# Fitting an Antibody to a Methionine-Rich Helical Surface

A helical surface rich in methionine poses an awkward problem for a binder. Methionine side chains are flexible and largely nonpolar, so they offer plenty of area to bury but few directional interactions to fix a partner in place. At the site considered here, on the B12-binding N-terminal domain of monomethylamine corrinoid protein 1 from Methanosarcina mazei, they lay among serine, lysine and glutamate side chains that also had to be accommodated.

Target sequence: MANQEIFDKLTNAIVTQDIAGCAKLTQEALDAGISPLDIITKGLSPGMKIIGDKFEAAEIFLPQIMMSGKAMSSAMEILTPELEKTKVEGE

Starting antibody Fv: VH: QVQLVQSGAEVKKPGASVKVSCKAFGYWFEFSFPHWVRQAPGQGLEWVGWIYPYFLRTNYAQKFQGRVTMTRDTSISTAYMELSRLRSDDTAVYYCARLPQPGQKTSIWGQGTMVTVSS VL: DIQMTQSPSSVSASVGDRVTIACRASESVRNELNWYQQRPGKAPQLLIYAGSKLQSGVPSRFSGSGSGTDFTLTINSLQPEDFATYYCQQSYEDPITFGGGTKLEIK

Folding the sequences together gives this model.
Amino acid sequence: MANQEIFDKLTNAIVTQDIAGCAKLTQEALDAGISPLDIITKGLSPGMKIIGDKFEAAEIFLPQIMMSGKAMSSAMEILTPELEKTKVEGE
Amino acid sequence: QVQLVQSGAEVKKPGASVKVSCKAFGYWFEFSFPHWVRQAPGQGLEWVGWIYPYFLRTNYAQKFQGRVTMTRDTSISTAYMELSRLRSDDTAVYYCARLPQPGQKTSIWGQGTMVTVSS
Amino acid sequence: DIQMTQSPSSVSASVGDRVTIACRASESVRNELNWYQQRPGKAPQLLIYAGSKLQSGVPSRFSGSGSGTDFTLTINSLQPEDFATYYCQQSYEDPITFGGGTKLEIK
């Protein structure tokens, strides 16, 4: 229940191209003990899907897609080290 | 071990096409922007464009519009740049790179791929 | 498009000298200006990002300053390994653009 609010905020940060807010919310989600995978699959990826759908519908154009992509990239910079901590498979 | 590894040197005749590959290691390929930048012998750096693998969306420098196509295969974390209707002034080293931007303070460059266009 | 004008195009200097390289954008890029060093036969390497922030592992004799349209790379007390070509690059908007380069040669 509380995690859904964080996921909704993450989704909205992607959809509104809030690069700094997306990074901040990602760190807050980690600090709250939410797994990196849940942050991606339940918060960030739904936002990317919404943006993709809007582009397909000609509601937005390349600049908005680029900015949402940058927001996702900034979140992944934070999440990648955390994902590495939970992986112990080859390489 | 974040790195970008490119395909080997190519020699082409005018009018041909070349396809250069760039394999990514150590980061989330899908959610980053591989850029392509070229450098003719003795010359400066020239941006060709970028691709965003997740969306398969691209942005090309106007000079290359209509001649360049950027694609990717996310299953092997590889970006591709194809340049068609080659001419001698396309002779250059072609780099793939991850460039700094808000929220991304690092820069990673491939080793470069020499493409020589000569008759 | 934002044009990046870099000066000088080349400079001759001696080990121990202080060198300043200028980069001017045709319109504001805020602080989204990067500096690269390129040694012959090698890919460019990032020195400075966000106008003035030193990349990890880069010697402190390198510094960047400026914002908006006017930027400067300064190299204090040149070392033999600093003789290379230097490029500025704006990351503020597409198309991404580079300065023309500054070749730093040993005198």

Every structure and binding outcome described here came from prediction, and none was measured. The prefixes H: and L: mark the antibody's heavy and light chains, and residues without a prefix belong to the target. Numbering runs sequentially along each chain and follows no antibody scheme. Each variant was made from, and compared with, the best design up to that point, called the working design.

## Variant 1: L:D94F

Our calculations indicated that L:D94F strongly disfavored complex formation with the target. In the starting design, this CDR-L3 aspartate only grazed M66, and with phenylalanine in its place the antibody could not be positioned reliably. So slight a contact did not explain the loss, although the added bulk or the missing charge may have mattered. The starting sequence remained the working design.

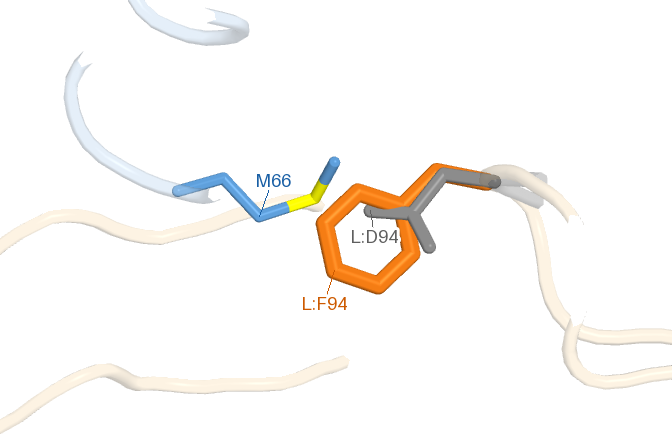
L:D94F is overlaid on the earlier design's pose near M66, with the old side chain in gray, the new one in orange and the target in blue. In every panel, a dashed line is a polar contact in that particular model; the text follows the consensus of the predictions, so the two can differ.

## Variant 2: H:W50Y

Following H:W50Y, the complex was predicted to be less stable. The CDR-H2 tryptophan had rested against L62 and M66, whereas the variant gave no dependable model of the complex. Tyrosine is also aromatic, but its smaller ring and polar hydroxyl probably made a poorer cover for these nonpolar side chains. Tryptophan was retained.

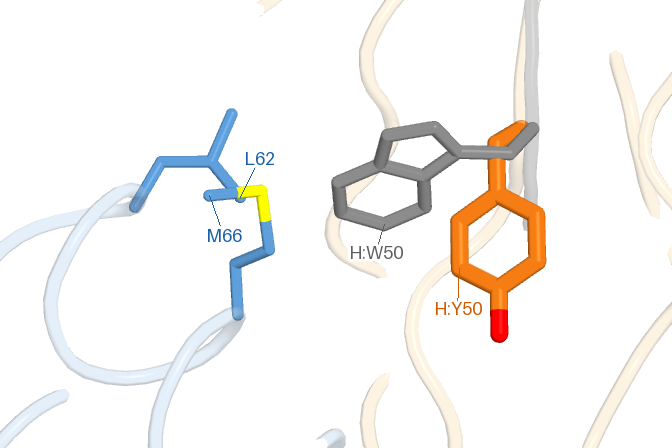
H:W50Y is superimposed on the earlier design's pose beside target residues L62 and M66.

## Variant 3: H:F33R

Where H:F33R was made, the binder's predicted affinity fell steeply. This CDR-H1 phenylalanine had lain against M66, G69 and K70, where the absence of a side chain on glycine lets a flat ring approach the helix. No binding arrangement could be assigned with confidence to the variant. Arginine presumably lost that fit while bringing a positive charge near K70, and it was not kept.

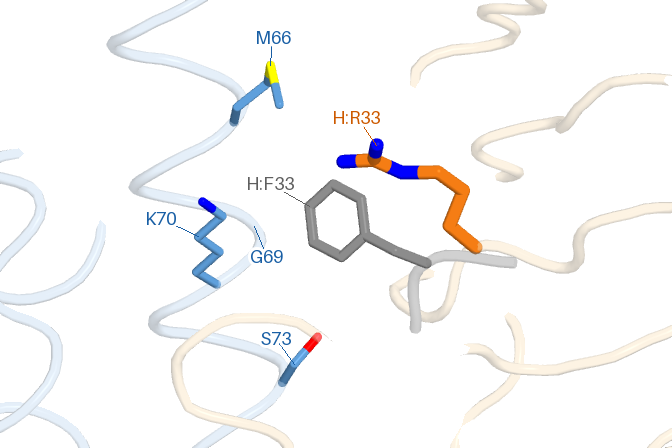
H:F33R is shown with target residues M66, G69, K70 and S73.

## Variant 4: H:Y54D

Following H:Y54D, the target was expected to be bound far more weakly than by the working design. The CDR-H2 tyrosine had leaned on M48, and without it the antibody's placement became uncertain. Aromatic rings pair well with the polarizable sulfur of methionine, while a short, charged aspartate would probably be costly to remove from water there. The working design kept its tyrosine.

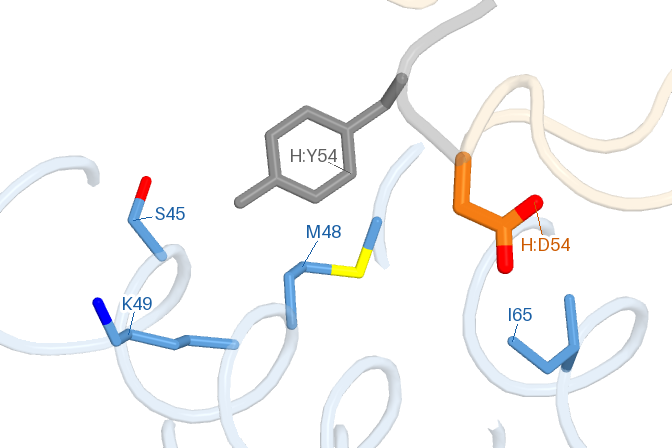
H:Y54D is laid onto the earlier design's pose among target residues S45, M48, K49 and I65.

## Variant 5: H:S32F

The calculations indicated that H:S32F favored complex formation. Serine at this CDR-H1 position had scarcely reached S73, but phenylalanine lay against S73, M76 and E77. Elsewhere, H:W28 gained contact with I40 and H:Q101 formed a hydrogen bond to S73, while H:R57 lost its salt bridge to E56.

The ring appeared to fill space along the helix that serine had left open. Even polar residues present carbon atoms for a ring to cover, and the new interactions seemed to outweigh the lost ion pair. H:S32F was carried forward into the working design.

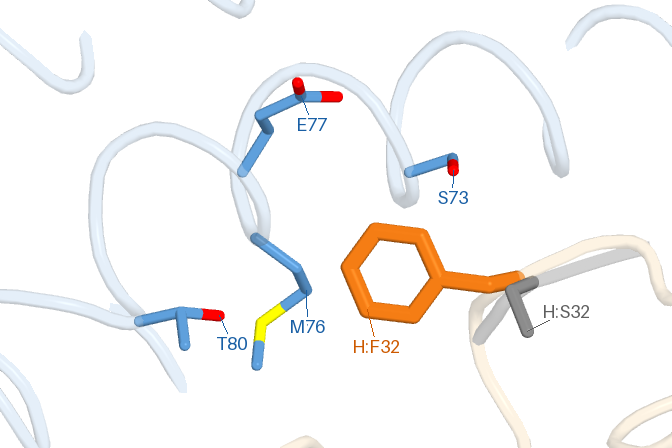
H:S32F is shown beside target residues S73, M76, E77 and T80.

## Variant 6: H:F32V

Following H:F32V, the modelled complex was much less stable. Valine still met M76 but no longer reached S73 or E77. Its neighbors also shifted: H:F33 exchanged contact with M66 for S73, H:Q101 lost its hydrogen bond to S73, H:Q104 gained one to S74, and H:T106 settled against E77. These gains apparently could not replace the broad coverage of the ring, and H:F32 stayed.

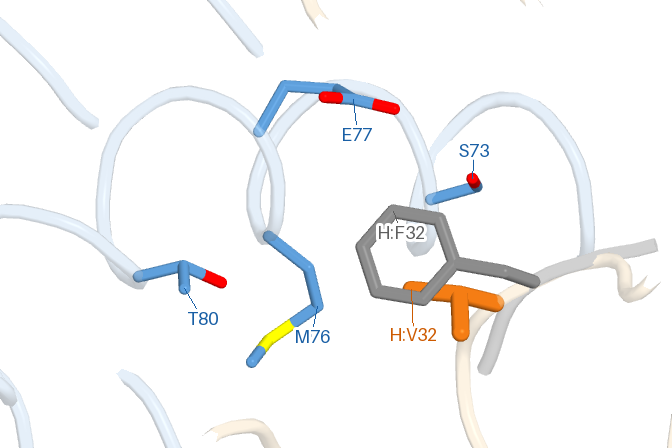
H:F32V appears with target residues S73, M76, E77 and T80.

## Variant 7: H:Y52E

With H:Y52E, computed affinity dropped sharply. This CDR-H2 tyrosine had combined packing against M48 and G69 with a hydrogen bond to the G69 backbone. The glutamate variant yielded no trustworthy pose. A carboxylate offers no aromatic face and cannot donate a hydrogen bond, so it probably filled neither role. The substitution was set aside.

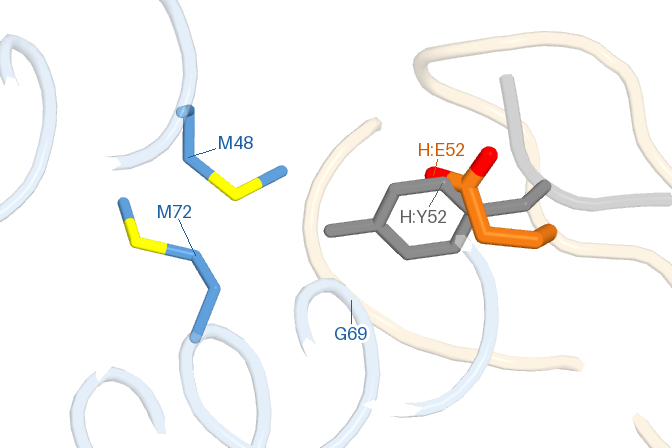
H:Y52E is drawn with target residues M48, G69 and M72.

## Variant 8: H:F55M

After H:F55M, the target was predicted to be held much less well than by the working design. The CDR-H2 phenylalanine had occupied a nonpolar patch formed by M48, I51 and I65, but the variant's contacts could not be established. Because methionine is itself hydrophobic, the result suggested that the patch called for the breadth and rigidity of a ring. H:F55 was retained.

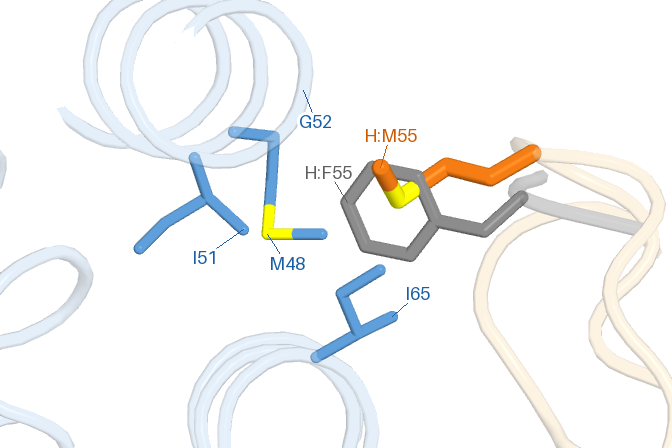
H:F55M is shown among target residues M48, I51, G52 and I65.

## Variant 9: H:F33S

Our calculations indicated that H:F33S weighed heavily against complex formation. The ring that had covered M66, G69 and K70 was gone, and no convincing complex emerged. Small, neutral serine and long, charged arginine had now both fared badly here, which pointed to loss of the phenylalanine packing as the shared cause. The working design was unchanged.

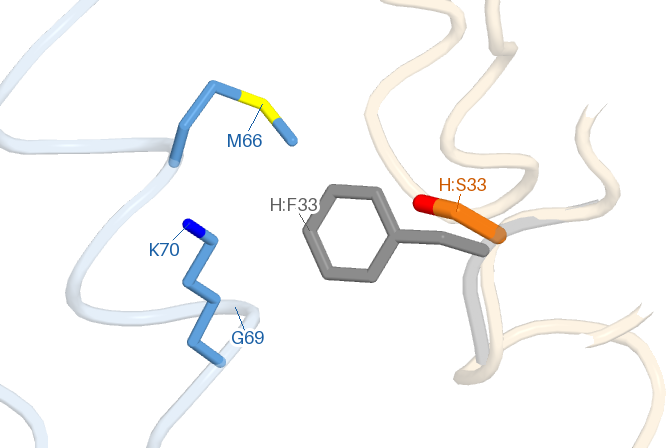
H:F33S appears beside target residues M66, G69 and K70.

## Variant 10: H:W50V

Following H:W50V, the complex was computed to be far less stable. Tryptophan contacted M66 in the working design, while the valine variant had no well-defined position on the target. Valine preserved nonpolar character but was probably too short to span the space that the indole ring had filled. It was not adopted.

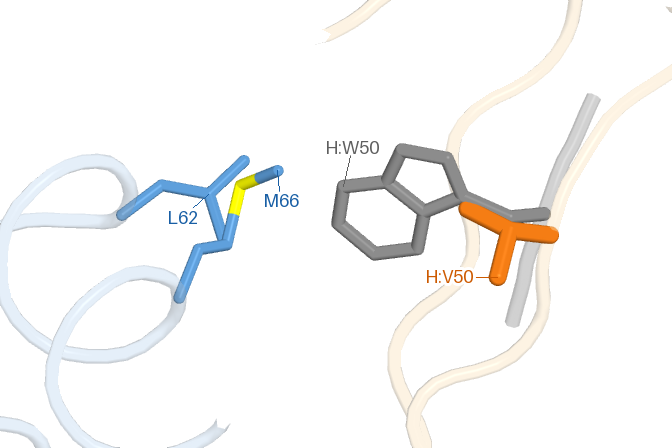
H:W50V is drawn with target residues L62 and M66.

## Variant 11: H:F31L

Where H:F31L was introduced, predicted affinity declined greatly. This CDR-H1 phenylalanine had nestled among M48, M72 and M76, and its replacement left the binding geometry unresolved. Leucine is smaller and branched, and it likely could not present a comparable face to the cluster of methionines. Phenylalanine stayed in place.

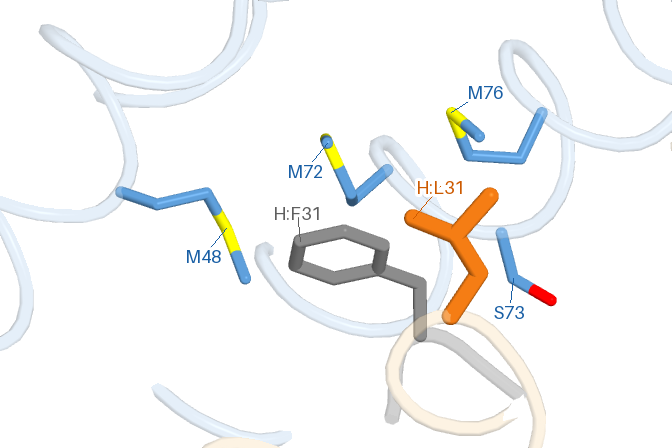
H:F31L is overlaid on the earlier design's pose with target residues M48, M72, S73 and M76.

## Variant 12: H:W28I

Following H:W28I, the target was expected to be bound better than by the working design. The CDR-H1 tryptophan had touched I40, M76 and L83, whereas isoleucine kept only the contact with M76. The contacts alone therefore did not account for the gain. One possibility was that a compact side chain sat more easily beside M76 than the bulky indole had. H:W28I joined H:S32F in the working design.

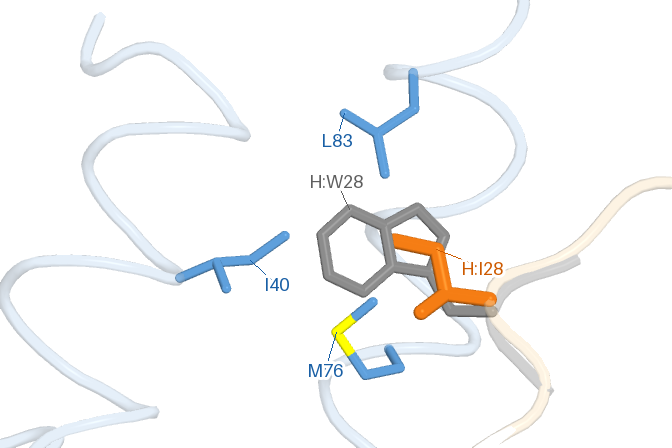
H:W28I is shown with target residues I40, M76 and L83.

## Variant 13: L:D94M

The calculations indicated that L:D94M greatly disfavored association with the target. Aspartate again made only glancing contact with M66, yet the methionine variant could not be placed with any assurance. A flexible nonpolar residue had thus fared poorly, as had a rigid one. Aspartate's charge or small size may have been important, but its contacts did not reveal why. L:D94 was kept.

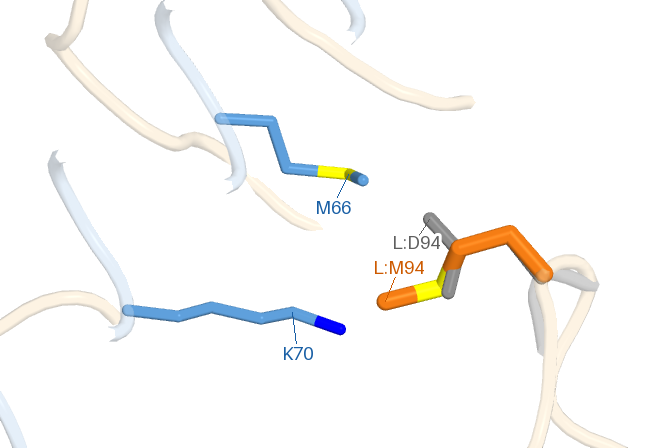
L:D94M is superimposed on the earlier design's pose near target residues M66 and K70.

## Variant 14: H:F32I

Following H:F32I, the predicted complex lost much of its stability. Phenylalanine had stretched across S73, M76 and E77, and no reliable pose was obtained with isoleucine. Like valine, isoleucine branches close to the backbone, and it probably lacked the reach and flatness to lie along this part of the helix. The substitution was discarded.

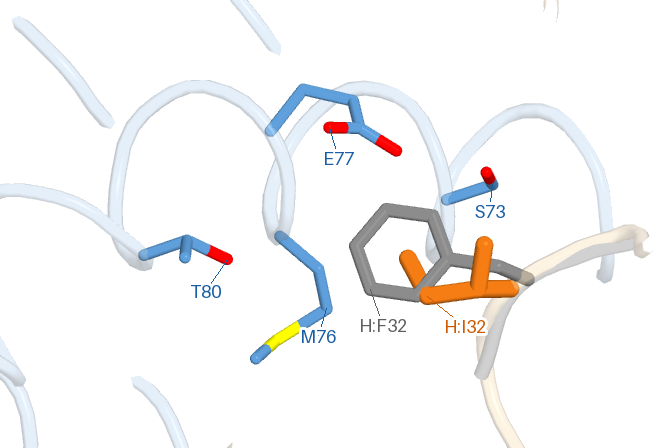
H:F32I is drawn beside target residues S73, M76, E77 and T80.

## Variant 15: H:W50R

Where H:W50R was made, modelled affinity fell a long way. Tryptophan had covered M66, and the variant's mode of binding was left in doubt. Arginine has length and a planar end, but its charge was presumably ill suited to a nonpolar neighbor. Together with the tyrosine and valine results, this suggested a need for a large, uncharged ring system, and H:W50 remained.

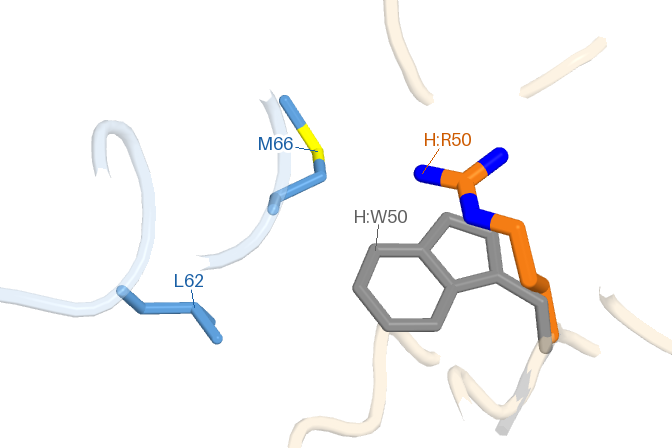
H:W50R is laid onto the earlier design's pose with target residues L62 and M66.

## Variant 16: H:R57V

Following H:R57V, the target was predicted to be bound far better than by the working design. The CDR-H2 arginine had lain against target residues F55, L62 and I65. Valine kept the contacts with F55 and I65, and elsewhere H:F31 regained a backbone hydrogen bond to S73 that had been present in the starting design.

The arginine's salt bridge to E56 had disappeared in variant 5, leaving a long, charged side chain against a nonpolar patch. Valine plausibly supplied the useful packing without the cost of shielding a charge from water or immobilizing a flexible chain. H:R57V was carried forward with H:W28I and H:S32F.

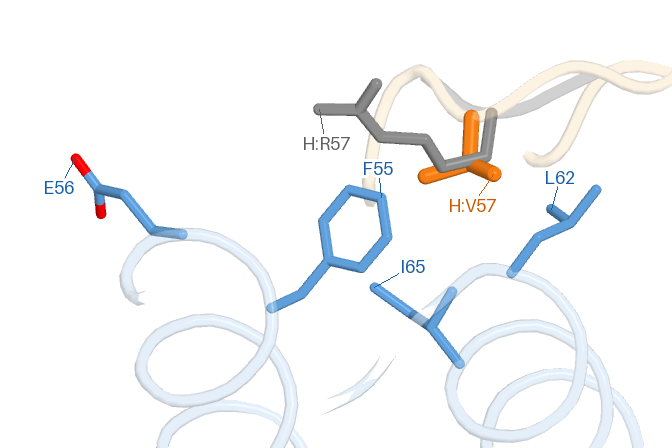
H:R57V is shown with target residues F55, E56, L62 and I65.

## Variant 17: H:I28V

Our calculations indicated that H:I28V was roughly neutral toward complex formation. Both side chains rested on M76, so the extra carbon of isoleucine seemed to contribute little. With no clear advantage to valine, the working design kept H:I28.

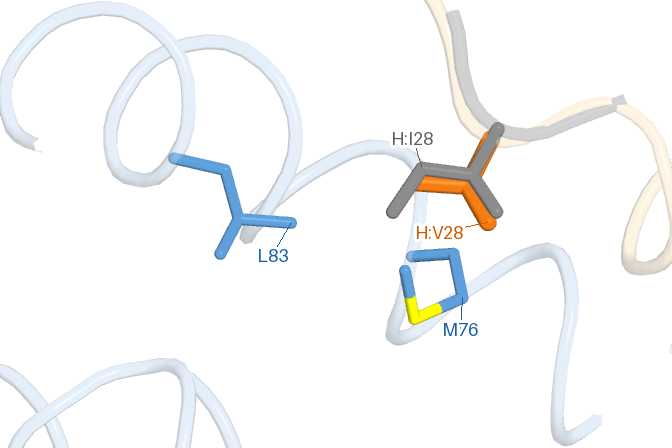
H:I28V appears beside target residues M76 and L83.

## Variant 18: H:T106I

Following H:T106I, the complex was predicted to be less stable. The CDR-H3 threonine had formed a hydrogen bond to E77, whereas isoleucine could only press against that residue. The salt bridge from H:R98 to E77 and the backbone hydrogen bond from H:F31 to S73 were also lost. Removing the hydroxyl probably unsettled the polar network around the glutamate, and threonine was retained.

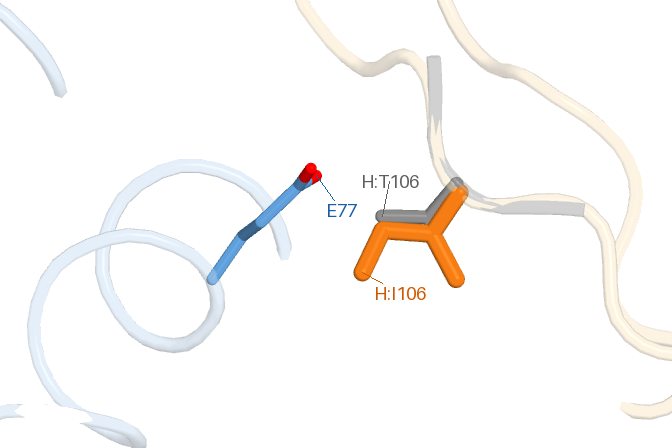
H:T106I is drawn with target residue E77.

## The resulting design

The best design in the series was variant 16, which carried H:W28I, H:S32F and H:R57V with an unchanged light chain. It was predicted to bind far better than the starting antibody, and its interface was modelled with confidence.

Final sequence: VH: QVQLVQSGAEVKKPGASVKVSCKAFGYIFEFFFPHWVRQAPGQGLEWVGWIYPYFLVTNYAQKFQGRVTMTRDTSISTAYMELSRLRSDDTAVYYCARLPQPGQKTSIWGQGTMVTVSS VL: DIQMTQSPSSVSASVGDRVTIACRASESVRNELNWYQQRPGKAPQLLIYAGSKLQSGVPSRFSGSGSGTDFTLTINSLQPEDFATYYCQQSYEDPITFGGGTKLEIK

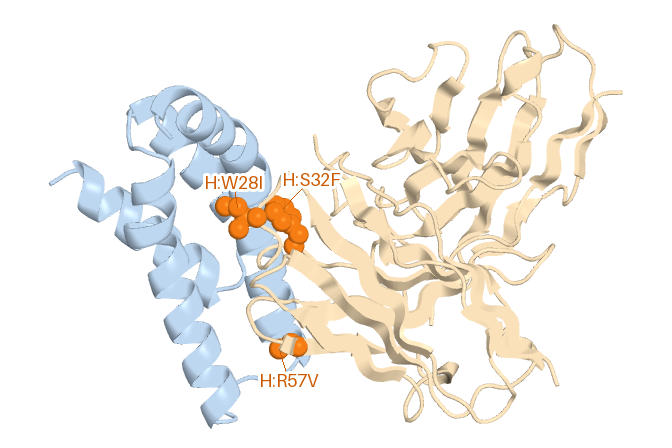
The whole final complex is shown with the target in pale blue, the binder in pale orange and the side chains that differ from the start as orange spheres.

## What this target wants from a binder

The predictions favored aromatic side chains from CDR-H1 and CDR-H2 across the methionine-rich surface. In the final model, H:F31 met M72 and M76, H:F32 spanned S73, M76 and E77, and H:F33 covered M66, G69 and K70. H:W50 lay on L62 and M66, while H:Y52, H:Y54 and H:F55 gathered around M48, with H:Y52 also hydrogen bonded to the G69 backbone. Every replacement tried for these rings lowered predicted binding, even when it remained hydrophobic or aromatic.

On either side of this aromatic core, the models preferred compact nonpolar residues: isoleucine or valine at H:28 against M76, and valine at H:57 against target F55 and I65. CDR-H3 supplied the polar complement, with H:R98 and H:T106 engaging E77 and H:Q101 bonding to S73 and the K70 backbone, although only H:T106 was tested by substitution.

The predictions argued against shrinking the core rings or putting charged residues in their place. They also argued against adding hydrophobicity indiscriminately, favoring a hydroxyl at H:106 beside E77 and aspartate at L:94 over the larger nonpolar side chains tried at those positions.